Student: The target is the phosphatase-like domain of a beta-lactamase hydrolase-like protein from Robiginitomaculum sp. The site mixes greasy rings and branched side chains with charged groups. How can a nanobody cover the former without stranding the latter?

Target sequence: MLVPPPDPLRLIIVTPDFSVSQQIFPAQMDEIKQLGYQRILAVRPDDEEDADEQPPRFILEQTAIKAGLRFSHIPIESGAAFPESAVRSAAHLFGAHPEKTLAFCLSGIRSLRLWALGTALAGTLAPEQIVQQAKLAGFELTQFTPHFERLAKGTEPFYVADDYANLI

Starting nanobody: QVQLQESGGGLVQAGGSLRLSCVASGRTDDILATVWFRQAPGKERKFVAAIIDDDTFYAESVKGRFTISRDNAKNTVHLQMNSLKPEDTAVYYCHSVMRTTTGQYWGKGTQVTVSS

Co-folded model of the target and the binder:
């Protein structure tokens, strides 16, 4: 019996050290390692809605570790504001000299936005550079520039108004 | 590619035991992990126990009471459930994750009911 080929890994490179993808699977961990990534960042909450094709996170974690990848979880609920604690955790990951990271959620969009917020808070890139890198990768974040500027300045960035809920 | 069938559910008094089985058929040589989930009425599906290769993992709420094991010769994974509590009442599902593909498979579930 022939072994069917694995589904292709579809990642989008945002910077040399950060990429996003849709949901990933245990079968893809060796390929991710061979591409030079050092960390998997799971941005998707466990058991998200009717997504029965979502692998259990602990299986992803164990297979990532076995492949030599570090594994982090910063869950962001779809349609919800990004918690301050999540943005601070992301800033820790995306500070100076970050590990090469592949982040995933259902589609990759929450992963990209978490990277943008964390990078802005850490000051690793200027807000305009964040928007430019996202745009080159196919993501439009121009409308969020004021949020990135407030984060970079350290002025009340996380839950100031309901418009942060739209940053998803 | 893989079909899973659970059995061993039923009605049991609190403090009692049940043994669930998950029999796999089809392309069973590529199974990386087998996971037991449970879902109580009106609640989200929750992790119970998993076996990944030879390593076992348990939800905190079942540690010391439940034991997962595998019989490779019969392509069967068992969940031994001891010291059952009414809170363990749920439909129990087995779930398989493949080693070399993105395939994931679910059984249809087996009802476990623990009466006070």
């Amino acid at each position: 019996m022939l072994v069917p080929p694995p589904d292709p890994l579809r990642l989008i490179i945002v910077t040399p050290d950060f990429s996003v993808s849709q949901q990933i699977f245990p079968a893809q961990m060796d390929e991710i390692k061979q591409l030079g990534y050092q960390r998997i960042l799971a941005v998707r909450p466990d058991d998200e809605e009717d997504a029965d094709e979502q692998p259990p996170r602990f299986i992803l974690e164990q297979t990532a570790i076995k492949a030599g990848l570090r594994f982090s979880h910063i869950p962001i609920e779809s349609g919800a504001a990004f918690p301050e604690s999540a943005v601070r955790s992301a800033a820790h990951l995306f500070g100076a000299h970050p590990e090469k990271t592949l982040a995933f959620c259902l589609s990759g969009i929450r992963s990209l936005r978490l990277w943008a917020l964390g990078t802005a808070l850490a000051g690793t890139l200027a807000p305009e550079q964040i928007v430019q890198q996202a745009k080159l990768a196919g993501f439009e974040l121009t409308q969020f520039t004021p949020h990135f500027e407030r984060l970079a300045k350290g002025t009340e960035p996380f839950y100031v108004a309901d418009d942060y809920a739209n940053l998803i | 590619q893989v079909q899973l069938q659970e059995s061993g559910g039923g009605l049991v008094q609190a403090g009692g035991s049940l043994r669930l089985s998950c029999v796999a058929s089809g392309r069973t040589d590529d199974i990386l992990a087998t996971v037991w989930f449970r879902q109580a009425p009106g609640k989200e599906r929750k992790f119970v126990a998993a076996i990944i290769d030879d390593d076992t993992f348990y939800a905190e709420s079942v540690k010391g009471r439940f034991t997962i094991s595998r019989d490779n010769a019969k392509n069967t994974v068992h969940l031994q459930m001891n010291s059952l509590k009414p809170e363990d009442t749920a439909v129990y599902y087995c779930h398989s994750v493949m080693r070399t593909t993105t395939g994931q498979y679910w059984g249809k579930g087996t009802q476990v009911t623990v009466s006070s």

Tutor: All structures and outcomes here come from computation, with nothing measured. Numbering is sequential along each chain, rather than by an antibody scheme. The nanobody's loops and framework cover the target's Pro26, Pro56, Phe58 and Ile59, with salt bridges to the target's Asp52 and Lys66. Each step modifies the current lead, the best design so far.

Student: How does Asp53→Thr + Arg99→Lys compare with the start?

Tutor: It probably underperforms. In CDR2, Asp53 pairs with the target's Lys66, whereas neutral Thr finds no lasting partner. In CDR3, Arg99 and Lys alike only graze the target's Ala27. The lost charge may matter, but neither substitution is isolated.

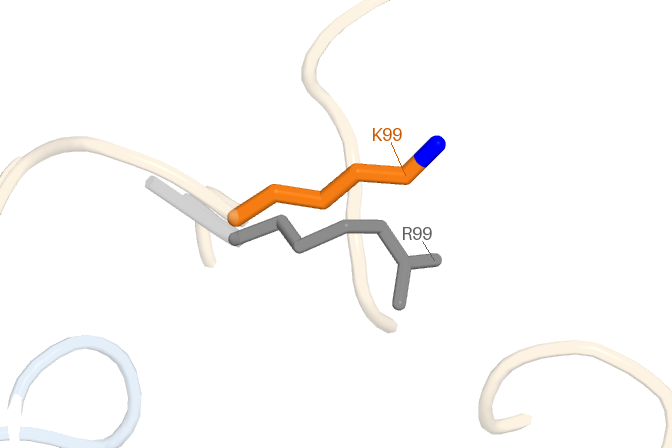
Arg99→Lys, with the old side chain gray and the new orange; target residues, blue in close-ups, are too distant to appear. Here and below, any dashes link polar atoms that lie close in one sampled model; the text counts only contacts that most of the models share.

Student: Would Leu32→Phe compromise the hold?

Tutor: Yes, probably severely. Leu32 in CDR1 rests against the target's Pro26, and with Phe the complex cannot be modelled reliably. A broad, rigid ring may not fit there.

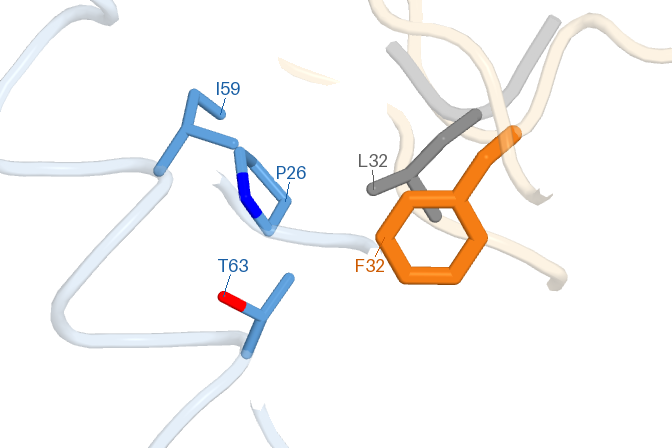
Leu32→Phe beside the target's Pro26, Ile59 and Thr63.

Student: Suppose Leu32→Lys + Asp53→Asn were present. Would the binder be poorer?

Tutor: Yes, far poorer by prediction, with no dependable placement. A charge replaces the hydrocarbon facing the target's Pro26, while the partner of its Lys66 turns neutral. Either could hurt.

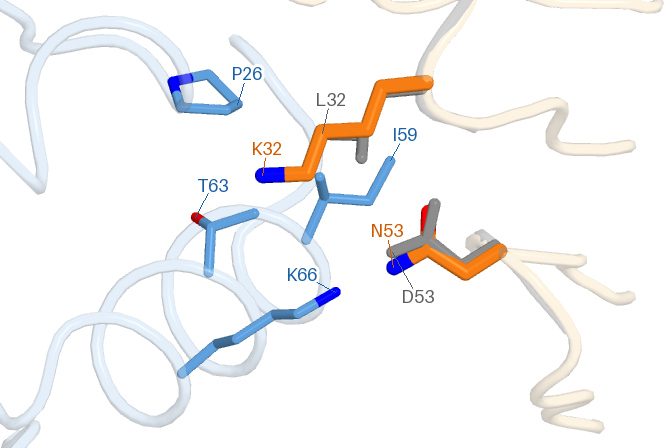
Leu32→Lys + Asp53→Asn, overlaid on the earlier pose, with the target's Pro26, Ile59, Thr63 and Lys66.

Student: Would ordering Arg99→Ile + Thr102→Ser give me a better binder?

Tutor: No, a much worse one is expected, and its placement is uncertain. Thr102 in CDR3 hydrogen-bonds to the target's Asp7 and lies against Asp7 and Phe25. Ser keeps the hydroxyl but lacks the methyl, while Ile removes the charge at 99. Their effects cannot be separated.

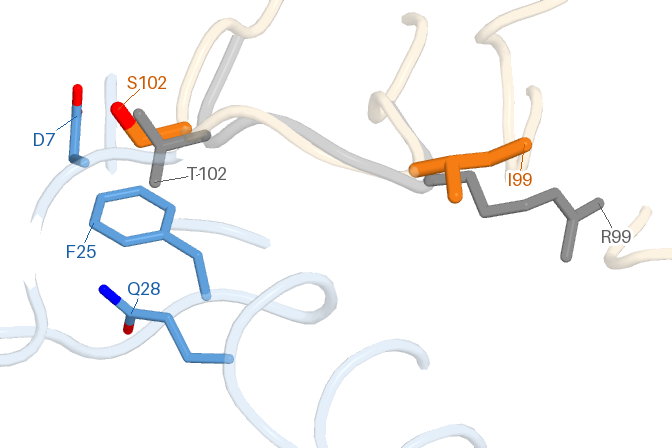
Arg99→Ile + Thr102→Ser, overlaid on the earlier pose, with the target's Asp7, Phe25 and Gln28.

Student: How does Ile52→Ala fare?

Tutor: It probably falls far behind. The binder's Ile52, in CDR2, nestles against the target's Phe58, Ile59 and Gln62. Ala yields no trustworthy arrangement, presumably because a methyl cannot cover that helical surface.

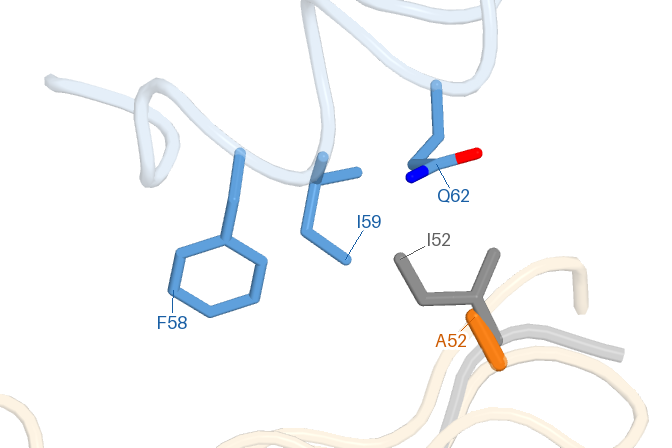
Ile52→Ala with the target's Phe58, Ile59 and Gln62.

Student: Would His95→Ile weaken the grip?

Tutor: Yes, it likely would. His95 in CDR3 lies against the target's Pro56, and Ile keeps no consistent contact. A flat ring may meet proline better than a branched chain does.

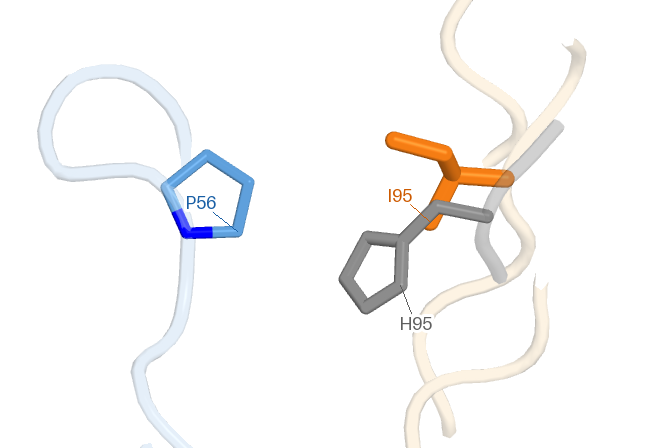
His95→Ile beside the target's Pro56.

Student: With Ala33→Asp + Phe57→Tyr, would the binder be poorer?

Tutor: Yes, far poorer in the prediction, with its position unresolved. Ala33 in CDR1 brushes the target's Ile59, and Phe57 in CDR2 leans on its Gln62. A carboxylate beside Ile59 could be costly to strip of water, though Tyr's added hydroxyl is not tested separately.

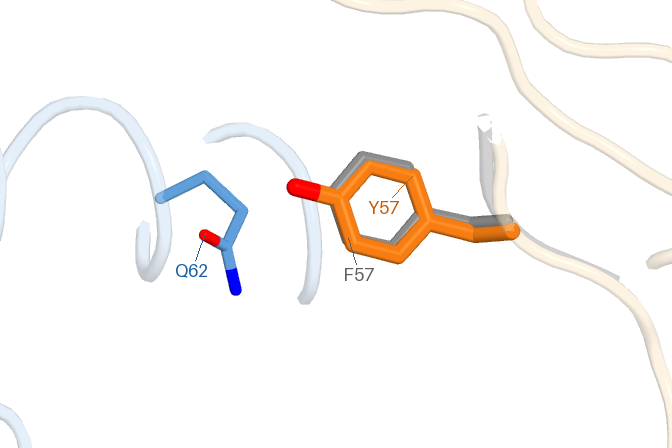
Phe57→Tyr, overlaid on the earlier pose, beside the target's Gln62.

Student: Would Ile52→Trp + Thr102→His be a better order?

Tutor: No, it is predicted to bind much worse and has no reliable placement. Trp may crowd the target's Phe58 and Ile59, or His may disturb the fit against its Asp7 and Phe25.

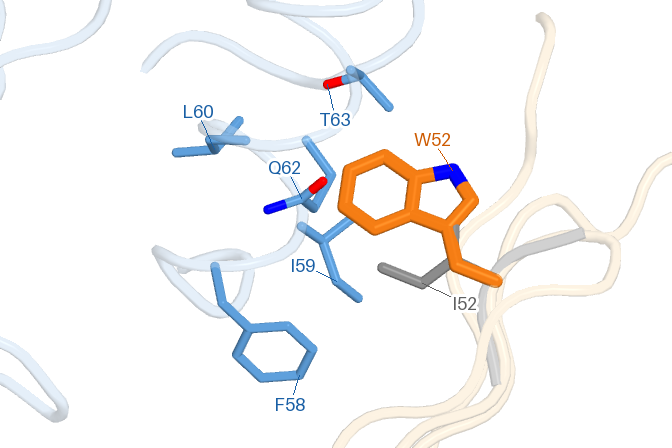
Ile52→Trp, overlaid on the earlier pose, with the target's Phe58, Ile59, Leu60, Gln62 and Thr63.

Student: How does Ile52→Leu + Phe57→Tyr compare?

Tutor: It probably outperforms the start and becomes the current lead. Where Ile meets the target's Phe58, Ile59 and Gln62, Leu meets Ile59 and Lys66. Tyr57 keeps Gln62 and picks up Phe58. They seem to share out the helix differently, so the credit goes to the pair. Tyr is evidently tolerable here, which casts suspicion on Asp33 earlier.

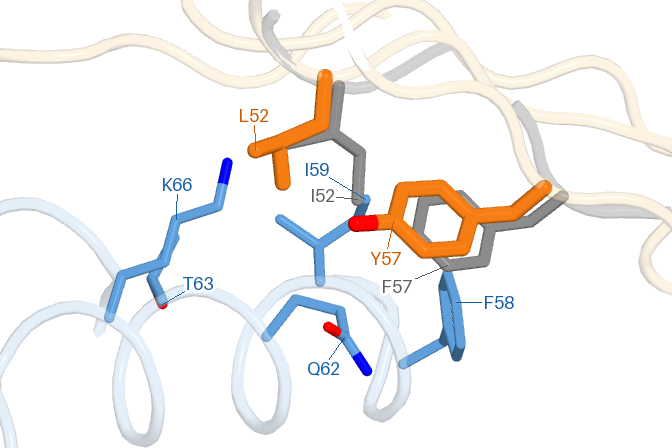
Ile52→Leu + Phe57→Tyr with the target's Phe58, Ile59, Gln62, Thr63 and Lys66.

Student: Would Leu52→Val loosen the hold?

Tutor: Yes, probably. Val only skims the target's Phe58 and Ile59, giving up Leu's packing on Ile59 and Lys66. The binder's Arg27 and Val35 gain contacts with the target's Val3 and Phe58 respectively, but these apparently cannot offset the shorter reach.

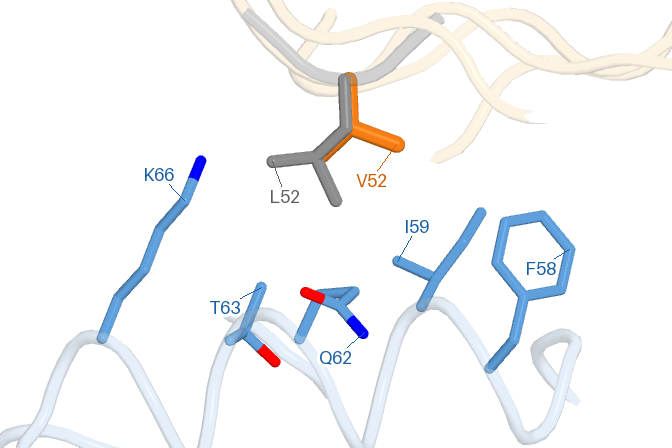
Leu52→Val with the target's Phe58, Ile59, Gln62, Thr63 and Lys66.

Student: Suppose Asp55→Gly + His95→Val were present. Poorer?

Tutor: Much poorer, by prediction, and the complex is ill defined. In the current lead, Asp55 in CDR2 forms a salt bridge with the target's Lys66. Gly removes that charge, and Val removes the ring facing the target's Pro56. Both could contribute.

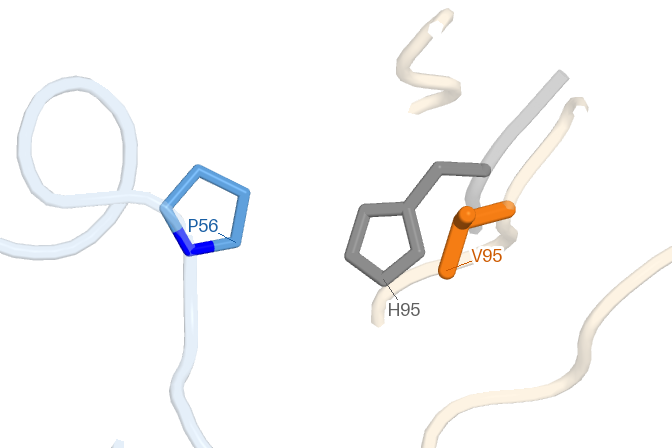
His95→Val beside the target's Pro56.

Student: Would ordering Asp53→Glu get me a better binder?

Tutor: No, an equivalent one is expected, so Asp stays. The salt bridge to the target's Lys66 fades to a glancing contact, and Leu52 loses the target's Ile59. Perhaps a nearby negative charge suffices without exact pairing.

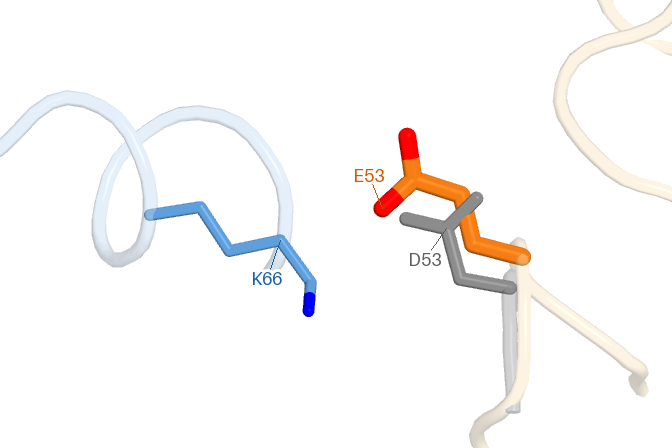
Asp53→Glu beside the target's Lys66.

Student: How does Gln104→Leu measure up?

Tutor: It probably beats the current lead, and is carried forward. Gln104 in CDR3 touches the target's Glu53 and Pro55; Leu keeps those and adds Phe25 and Gln54. Hydrocarbon plausibly suits the Phe and Pro rings better than an amide does.

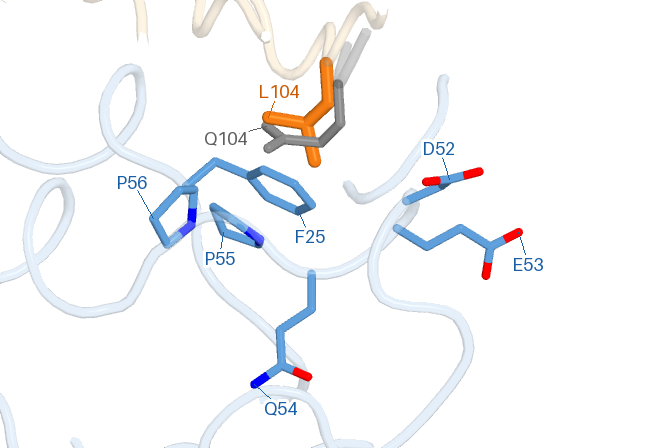
Gln104→Leu with the target's Phe25, Asp52, Glu53, Gln54, Pro55 and Pro56.

Student: Would Leu32→Phe compromise the hold in this background?

Tutor: Yes, the predicted loss is large. Phe leaves the target's Pro26 for Thr63 and Lys66. The binder's Ala33 loses Ile59, and its Arg45 loses the salt bridge to the target's Asp52. Although the binder's Val97 gains Ile59 and its Trp106 gains the target's Ala51, the ring seems to shift the whole interface unfavorably.

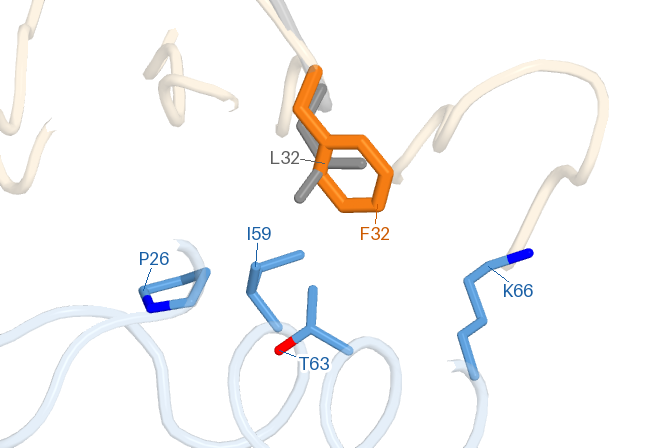
Leu32→Phe with the target's Pro26, Ile59, Thr63 and Lys66.

Student: With Arg99→Tyr, would the binder be poorer?

Tutor: Yes, it is predicted to be far poorer. Both side chains merely graze the target's Ala27, so the contacts do not explain this.

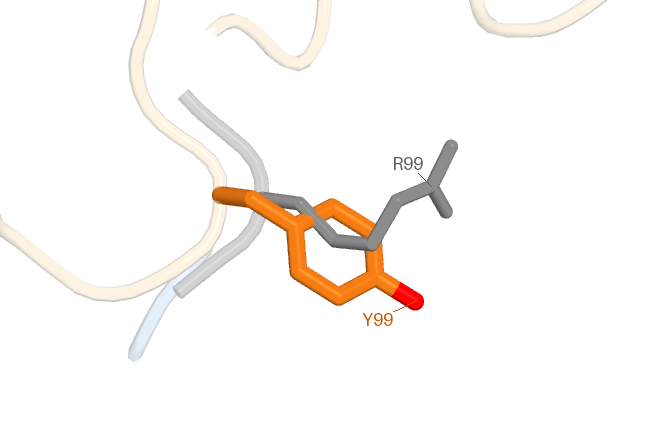
Arg99→Tyr, with no target residue near enough to draw.

Student: Which design is best overall?

Tutor: The one with Ile52→Leu + Phe57→Tyr + Gln104→Leu. It is predicted to bind far better than the start, with moderate confidence in the modelled interface.

Final nanobody: QVQLQESGGGLVQAGGSLRLSCVASGRTDDILATVWFRQAPGKERKFVAAILDDDTYYAESVKGRFTISRDNAKNTVHLQMNSLKPEDTAVYYCHSVMRTTTGLYWGKGTQVTVSS

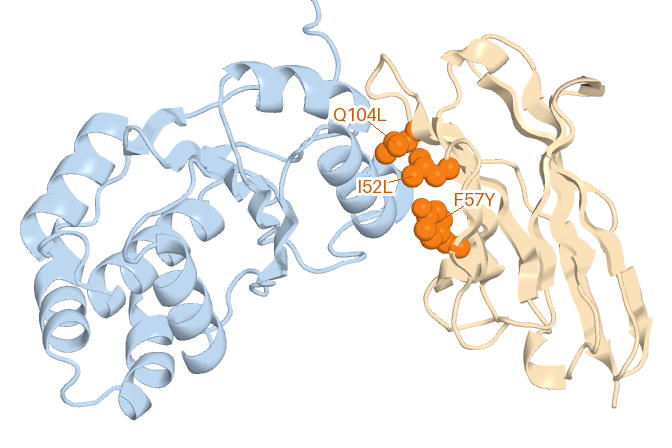
The final complex, with the target pale blue, the binder pale orange and side chains differing from the start as orange spheres.

Student: So what does this target want?

Tutor: The predictions favor closely sized nonpolar side chains: the binder's Leu32 on the target's Pro26, Leu52 with Tyr57 along the helix bearing Phe58, Ile59 and Gln62, and Leu104 between Phe25 and Pro55. They favor His95 against the target's Pro56 and an acid at binder position 53 near Lys66. Framework Phe37 on Pro56 and Arg45 paired with the target's Asp52 also contribute contacts, though neither is varied.

In the binder, they disfavor Phe at 32, shortening 52, Ile at 95 and Tyr at 99. Charges at 32 or 33, Trp at 52, and replacing Asp55 or Thr102 also look risky, but that evidence comes only from combined substitutions.